# Mutating a minibinder against a Phnomibacter sigma factor sensor

A tryptophan, keeping company with leucines, alanines, a phenylalanine and a methionine, marks the site on our target, the sensor of an ECF-type sigma factor from Phnomibacter. Lysines, arginines and glutamates border this largely helical patch. All the structures and outcomes here are computed, and none has been measured in an experiment.

Target sequence: MKKILLFVWMLGLGFVAQAQDKKEDALEALRIAFISKQLELTPAEAEKFWPVYNKYQGDLRRMMQEHRDKKGSELDWEEKLLNMRKQYKPEFTKCISEQKFDRLIRAERTWGDMLRKELQRRREAGERPGMGRPPMVRPRQ

Starting minibinder, 79 residues: DDEIERLFSSFIRILFRLEDEPDDVVDDDEIERAIRTFIRAAQRYARSDGNDEEAEETLIGALREMERLAEELIRRRRR

Computed backbone of the complex, before any changes:
């Protein structure tokens, strides 16, 4: 049980490290730690939860990229996100309680809100947007 | 709850501050070591079941050290 959780953590962090962006690796590690703390998973729950969560995150990432490429509306995104979560709810509730599934939804929202607030604060301060963007070239002046 | 959010928000801010800096600040050996130390502390924390006070303290310490180093390096570059 603990070996599987460690394996998932090591593979996730190692895979991102192969992309060679250490700041994105740290941000992903922070997100995973935040989710783990909010859900208070038992070892038995964690063994089954993380494979499902990783699949869910992969599908979500693909859906977000497709939505961005098609320049979809905010309402379309909210509908797609709701449908994805409803599709995955039975998979999650096989391994965690419905209460912990509600915690997951809130934790993901809280994480997103924390990111959005920092991105907005940086825009108001005249800084570059977001992790993973190329450094802004400053004017010669 | 609010304390946890504040801690994680602080770290998001630190990581974004490092993204704003030139690559030579980001590639600094001290910052890279602090990031690696944080990743190891997060891995150790995830292996615990949330009751390991030593693992939690190690994670918080790694976060604070990364904050300290980032602020120091940014201050040196913002002259």
């Amino acid at each position: 049980m603990k070996k599987i959780l460690l394996f998932v953590w090591m593979l996730g962090l190692g895979f991102v490290a192969q992309a060679q962006d250490k700041k994105e690796d740290a941000l992903e590690a922070l997100r995973i730690a935040f989710i783990s703390k909010q859900l208070e998973l038992t070892p038995a729950e964690a063994e089954k939860f993380w494979p499902v969560y990783n699949k869910y995150q992969g599908d979500l990432r693909r859906m977000m990229q497709e939505h961005r490429d098609k320049k979809g509306s905010e309402l379309d995104w909210e509908e797609k996100l709701l449908n994805m979560r409803k599709q995955y709810k039975p998979e999650f509730t096989k391994c965690i309680s419905e209460q912990k599934f509600d915690r997951l939804i809130r934790a993901e929202r809280t994480w997103g809100d924390m990111l959005r607030k920092e991105l907005q604060r940086r825009r108001e301060a005249g800084e570059r947007p977001g992790m993973g963007r190329p450094p802004m070239v400053r004017p010669r002046q | 709850d609010d304390e946890i959010e504040r801690l994680f928000s602080s770290f998001i801010r630190i990581l974004f501050r490092l993204e704003d800096e030139p690559d030579d600040v980001v590639d600094d050996d001290e910052i890279e070591r602090a990031i690696r130390t944080f990743i190891r502390a997060a891995q150790r924390y995830a292996r615990s079941d949330g009751n390991d006070e030593e693992a939690e303290e190690t994670l918080i310490g790694a976060l604070r050290e990364m904050e300290r180093l980032a602020e120091e390096l940014i201050r040196r570059r913002r002259r």

The binder's first helix lays Phe8, Phe11, Ile12, Leu15 and Phe16 against the patch, and its third helix adds Phe38. Mutations always refer to the binder, and each variant is built on, and compared with, the best design so far.

## 1. R13K

R13K gives no appreciable change in predicted affinity. Arg13, on the first helix, forms a salt bridge with the target's Glu118 while lying against its like-charged Arg121. Lysine still touches Glu118 but loses the bridge, apparently at little cost. We keep arginine.

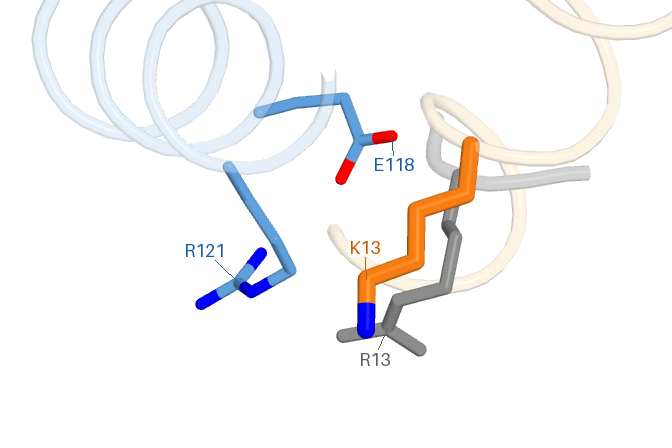
R13K beside the target's Glu118 and Arg121, with the old side chain gray, the new one orange and target residues blue. Each close-up shows one of several predicted models, with close polar atoms joined by dashes; the text goes by what most predictions agree on, which may be fewer bonds.

## 2. R13I and D23E

With R13I and D23E, predicted binding is diminished, and the model cannot place the binder reliably. Isoleucine puts a branched hydrocarbon beside the target's charged Glu118 and Arg121, a plausible mismatch. Asp23, in the second helix, had no stable target contact, but we cannot separate the two effects. Both are dropped.

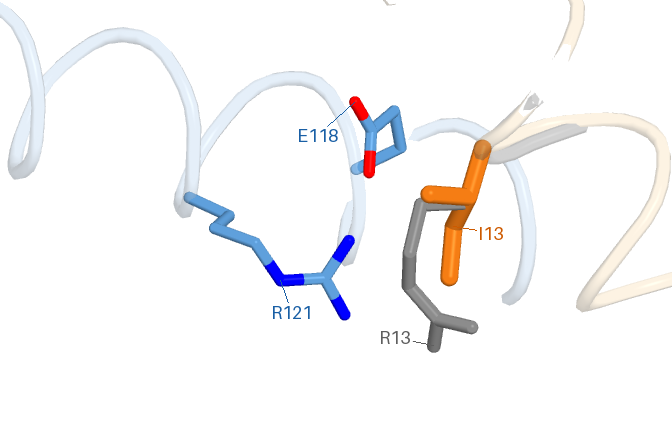
R13I with the target's Glu118 and Arg121.

## 3. F8N and R78Y

F8N with R78Y likely makes a looser binder, again without a trustworthy pose. Phe8 normally rests on the target's Leu30, Ala33, Phe34 and Met114, a greasy surface ill suited to a small amide. That is the likelier culprit, since Arg78 has no consistent target partner, though the pair leaves it unproven. Neither is kept.

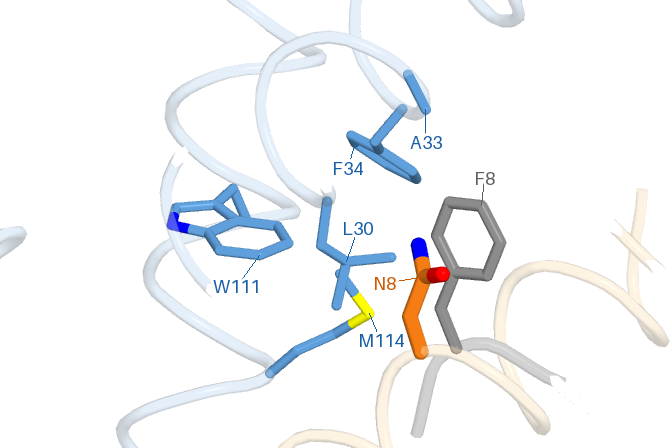
F8N among the target's Leu30, Ala33, Phe34, Trp111 and Met114.

## 4. L18I

Under L18I, the modelled interaction is essentially unaffected. Leu18, in the first helix, only grazes the target's Lys23. Isoleucine sits more fully against it, while the binder's Glu56 loses its salt bridge to the target's Lys37. Either hydrophobic side chain seems to serve, and leucine stays.

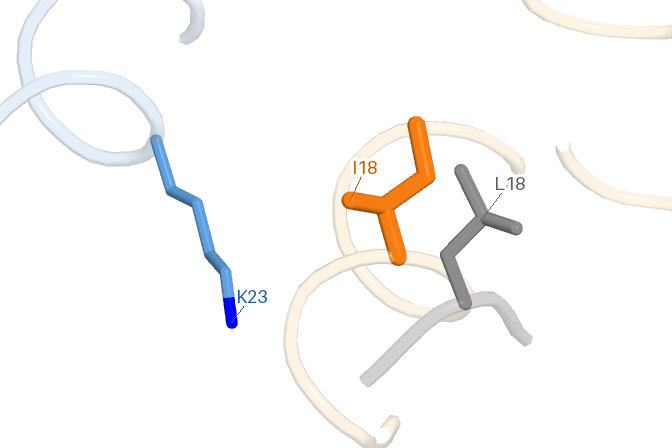
L18I next to the target's Lys23.

## 5. R78A

Taken on its own, R78A appears binding-neutral in the prediction. Neither side chain, at the end of the fourth helix, holds a lasting contact with the target, which probably explains the indifference. Arginine remains.

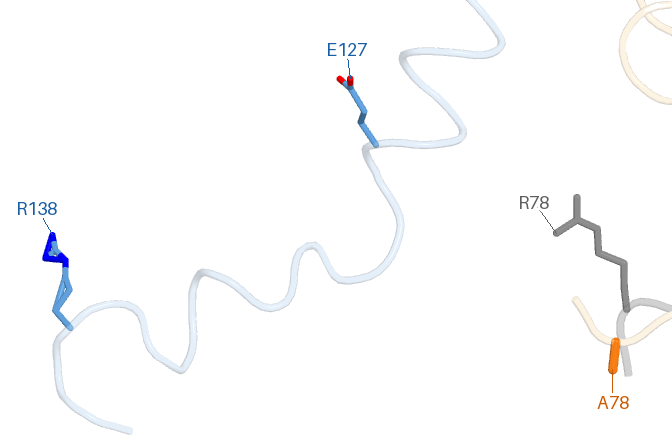
R78A with the target's Glu127 and Arg138.

## 6. S9T

Introducing S9T leaves predicted binding much as it was. Both side chains merely brush the target's Met114 from the first helix. The binder's Glu5 picks up Met114, while its Phe16 loses a backbone hydrogen bond with the target's Arg122. We stay with serine.

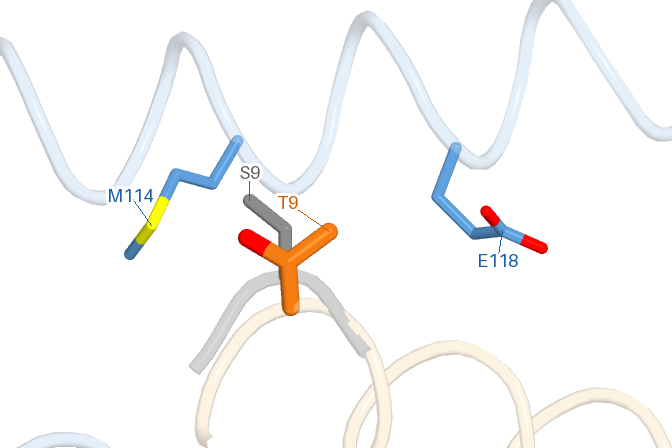
S9T near the target's Met114 and Glu118.

## 7. I4L and I39L

I4L with I39L brings no real change in computed affinity. Leu4 leans on the target's Lys37 as isoleucine did. On the third helix, Leu39 settles against the target's Asp25 and Ala26, where Ile39 only skimmed Asp25. The binder's Ile12 gains Leu30 but its Phe8 loses Met114, so contacts seem mostly redistributed. Neither mutation is retained.

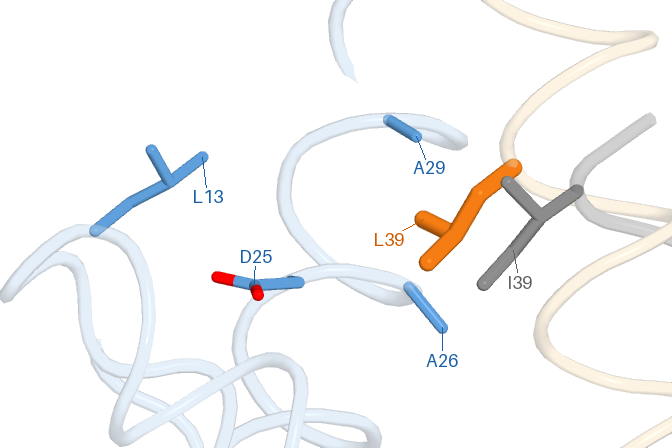
I39L with the target's Leu13, Asp25, Ala26 and Ala29.

## 8. I4T

With I4T, predicted binding is enhanced. Near the start of the first helix, threonine keeps the contact with the target's Lys37 and adds Phe34. Farther off, the binder's Asp20 gains a backbone hydrogen bond with the target's Arg128. A smaller, partly polar side chain may suit this boundary between ring and charge better than isoleucine or leucine. This becomes the best design so far.

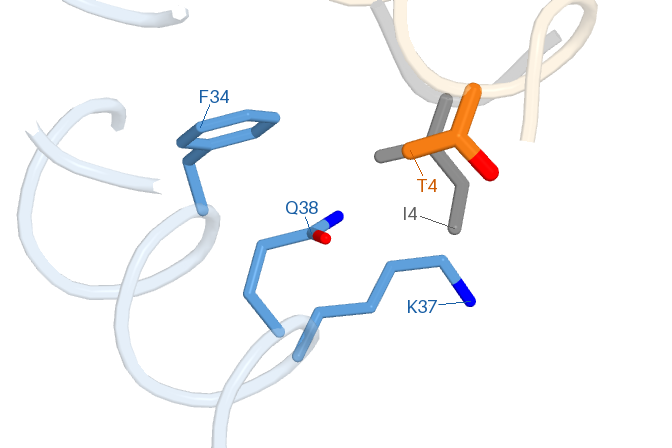
I4T beside the target's Phe34, Lys37 and Gln38.

## 9. L18G

L18G likely loosens binding, and no dependable pose emerges. Leu18 hardly reaches the target's Lys23, so that contact explains little. Since isoleucine was tolerated, I suspect glycine destabilizes the helix or removes bulk that supports the binder's fold. Leucine stays.

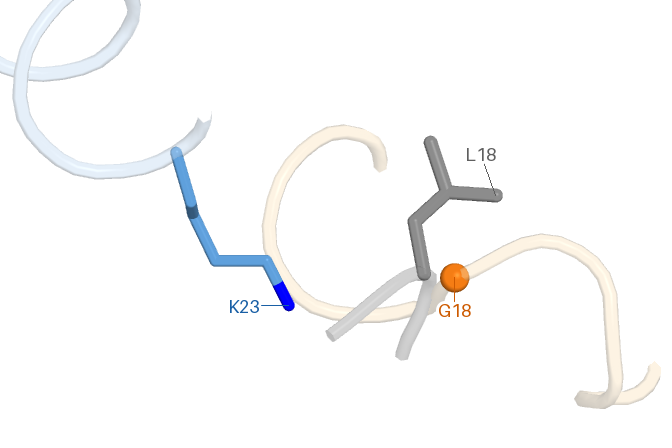
L18G next to the target's Lys23.

## 10. L15S

Under L15S, the interaction is predicted to be disfavored, and the binder's placement becomes uncertain. Leu15 covers the target's Ala26, Leu27 and Leu30 from the first helix. Serine is presumably too short and polar for that hydrophobic surface, and is discarded.

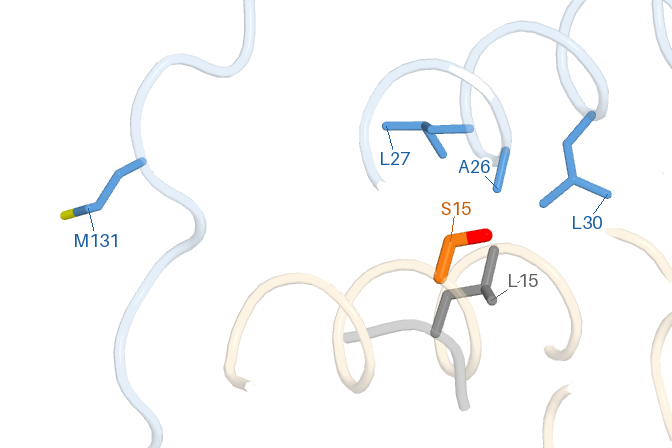
L15S with the target's Ala26, Leu27, Leu30 and Met131.

## 11. E32F

By itself, E32F appears to disfavor binding in the model. Glu32, on the third helix, forms a salt bridge with the target's Lys22. The ring still touches that lysine, but the pose shifts and the binder's Arg36 comes near its positive charge. The binder's Phe38, Ala42 and Tyr45 lose the target's Ala26, Ala29 and Ser36, respectively. This wider disturbance may matter more than the bridge. We keep glutamate.

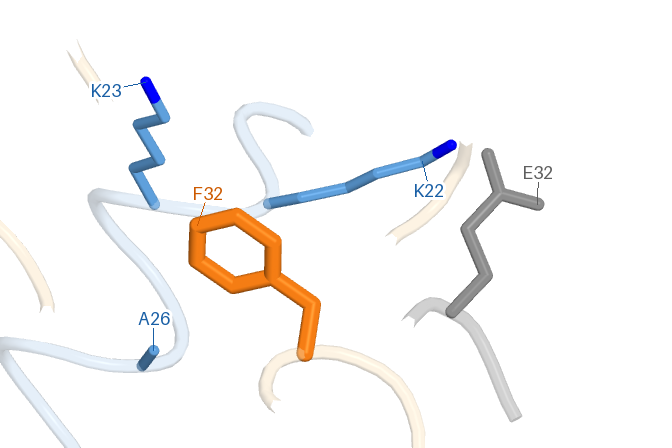
E32F with the target's Lys22, Lys23 and Ala26, the old binder superposed on the new pose.

## 12. G50A

When G50A is introduced, predicted binding improves. Gly50, in the loop after the third helix, makes a backbone-to-backbone hydrogen bond with the target's Leu41. Alanine lacks that bond here and just grazes Lys37. However, the binder's Ala46 gains the target's Ile32 and a backbone hydrogen bond with Ser36, while Thr4 and Tyr45 give up Lys37 and Ser36, respectively. Alanine may stiffen the loop and help seat the helix end. It joins Thr4 in the best design so far.

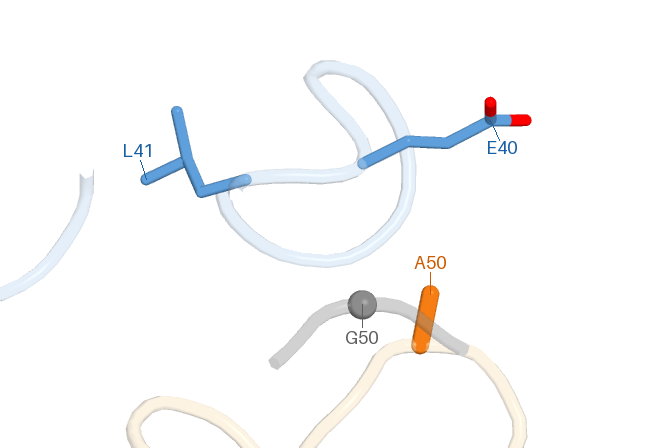
G50A beside the target's Glu40 and Leu41.

## 13. D28E

D28E brings a predicted loss in affinity. Neither acid, in the loop before the third helix, steadily engages the target. Elsewhere, the binder's Phe16 loses the target's Leu115, and Ile35 takes over from Val26 against the target's Lys23. The contacts offer no clear cause, and aspartate stays.

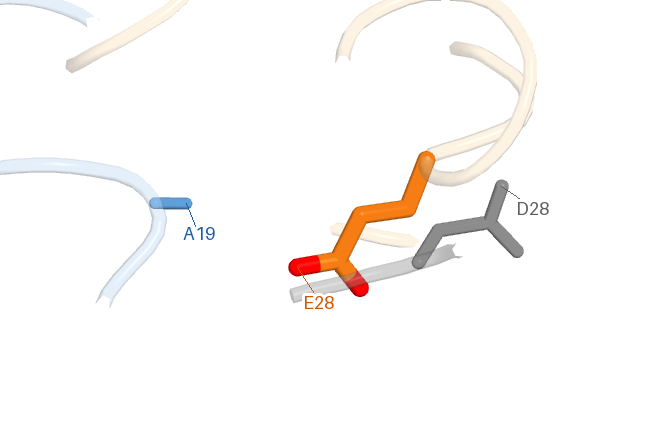
D28E with the target's Ala19.

## 14. F8L

With F8L, predicted binding is sharply diminished, leaving no credible pose. Leucine is hydrophobic too, but probably cannot span the target's Leu30, Ala33, Phe34 and Met114 as the flat ring does. This single mutation strengthens the suspicion that fell on F8N. Phenylalanine stays.

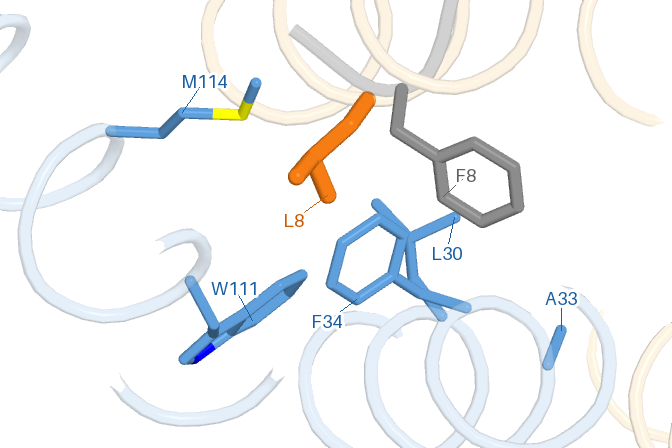
F8L among the target's Leu30, Ala33, Phe34, Trp111 and Met114.

## 15. E19D

E19D likely makes the binder neither tighter nor looser. Glu19, late in the first helix, rests against the target's Lys23. Aspartate adds salt bridges to Lys23 and Arg128, plus hydrogen bonds involving Arg128 and Met131. Such contacts may be worth little when they are exposed to water or involve a flexible tail. Glutamate remains.

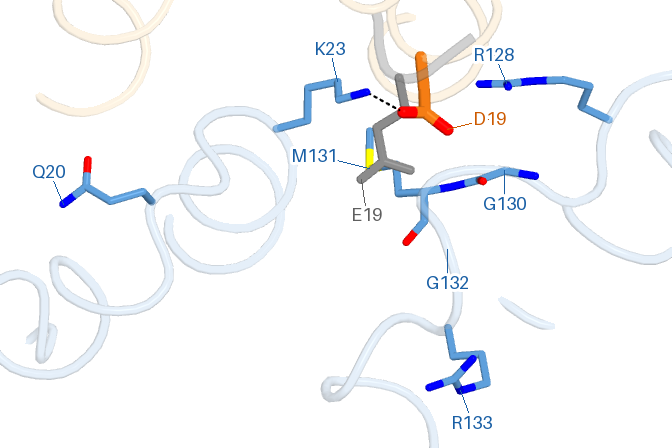
E19D with the target's Lys23, Arg128 and Met131 and their neighbors.

## 16. R13S

Under R13S, the interaction is expected to be about the same. Serine trades the salt bridge with the target's Glu118 for a hydrogen bond to Arg121, removing the like-charge pairing. The binder's Glu32 also loses its bridge to the target's Lys22. Neither bridge looks essential, though arginine is retained.

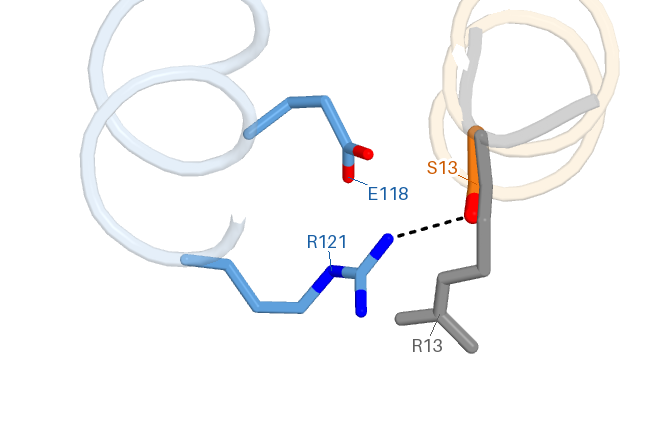
R13S beside the target's Glu118 and Arg121.

## 17. D1S and I74R

Together, D1S and I74R appear to favor binding in the prediction. Neither the N-terminus nor position 74, on the fourth helix, holds a target contact before or after. The binder's Thr4, Phe11 and Ile12 gain the target's Lys37, Ala26 and Leu30, respectively, while Glu5, Phe8 and Phe16 lose Thr110, Met114 and Leu115. The benefit seems indirect and cannot be assigned to either mutation. Both enter the best design so far.

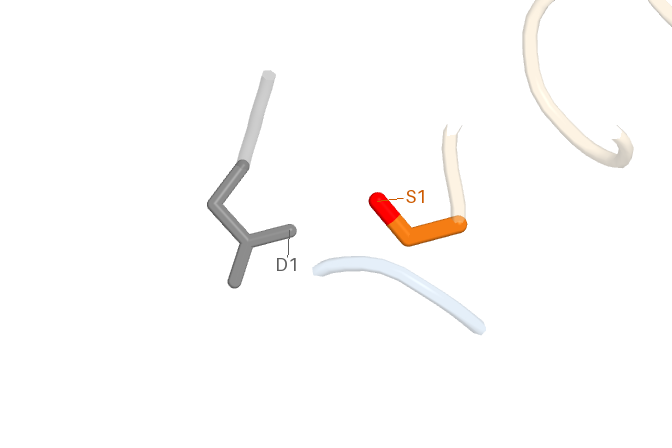
D1S, with the old binder superposed on the new pose and no target residue near enough to draw.

## 18. A50G and I60L

Introducing A50G and I60L greatly weakens predicted binding. In the best design so far, Ala50 lies against the target's Glu40 and shares a backbone hydrogen bond with Leu41, whereas glycine scarcely reaches Leu41. The binder's Glu19 also loses a salt bridge to the target's Arg122. The earlier gain from G50A implicates glycine, but Leu60, on the fourth helix and without steady target contact, could contribute through the fold. Both are dropped.

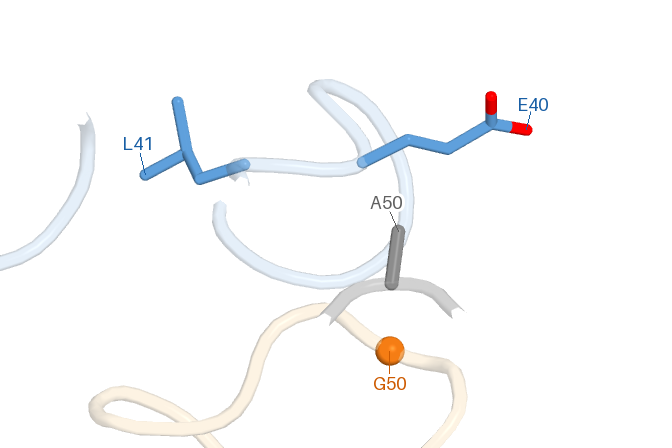
A50G beside the target's Glu40 and Leu41.

## The best design and what the target wants

The best design carries D1S, I4T, G50A and I74R. It is predicted to bind far better than the start, with a confidently modelled interface.

Final sequence: SDETERLFSSFIRILFRLEDEPDDVVDDDEIERAIRTFIRAAQRYARSDANDEEAEETLIGALREMERLAEELRRRRRR

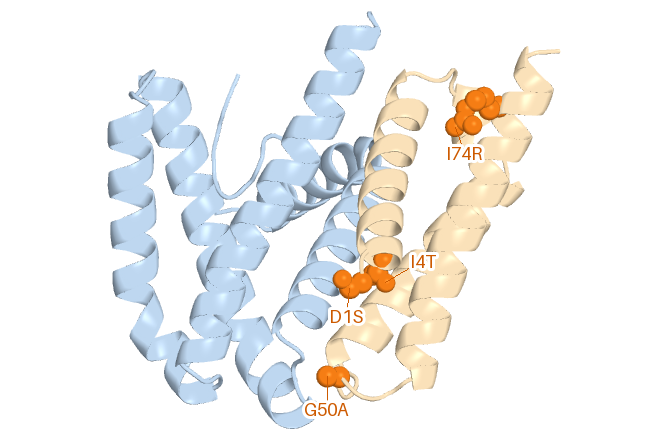
The final complex, with the target pale blue, the binder pale orange and side chains that differ from the start as orange spheres.

The predictions favor a hydrophobic first helix, with an aromatic ring at position 8 over the target's Leu30, Ala33 and Phe34, and leucine at 15 over Ala26 and Leu27. The binder's Phe11, Ile12, Phe16 and Phe38, never mutated, extend that surface, with Ile12 reaching the target's Trp111.

At the margins, the model prefers threonine at binder position 4, beside the target's Lys37, and alanine at 50, against its Glu40 and Leu41. The binder's acidic Glu19, Asp20, Asp27 and Glu56 face the target's Arg122, Lys22 and Lys37, although extra salt bridges need not help. Position 13 accepts arginine, lysine or serine.

The predictions argue against shrinking Phe8, making Leu15 small and polar, placing glycine at 18 or 50, replacing Glu32 with phenylalanine, or lengthening Asp28 to glutamate.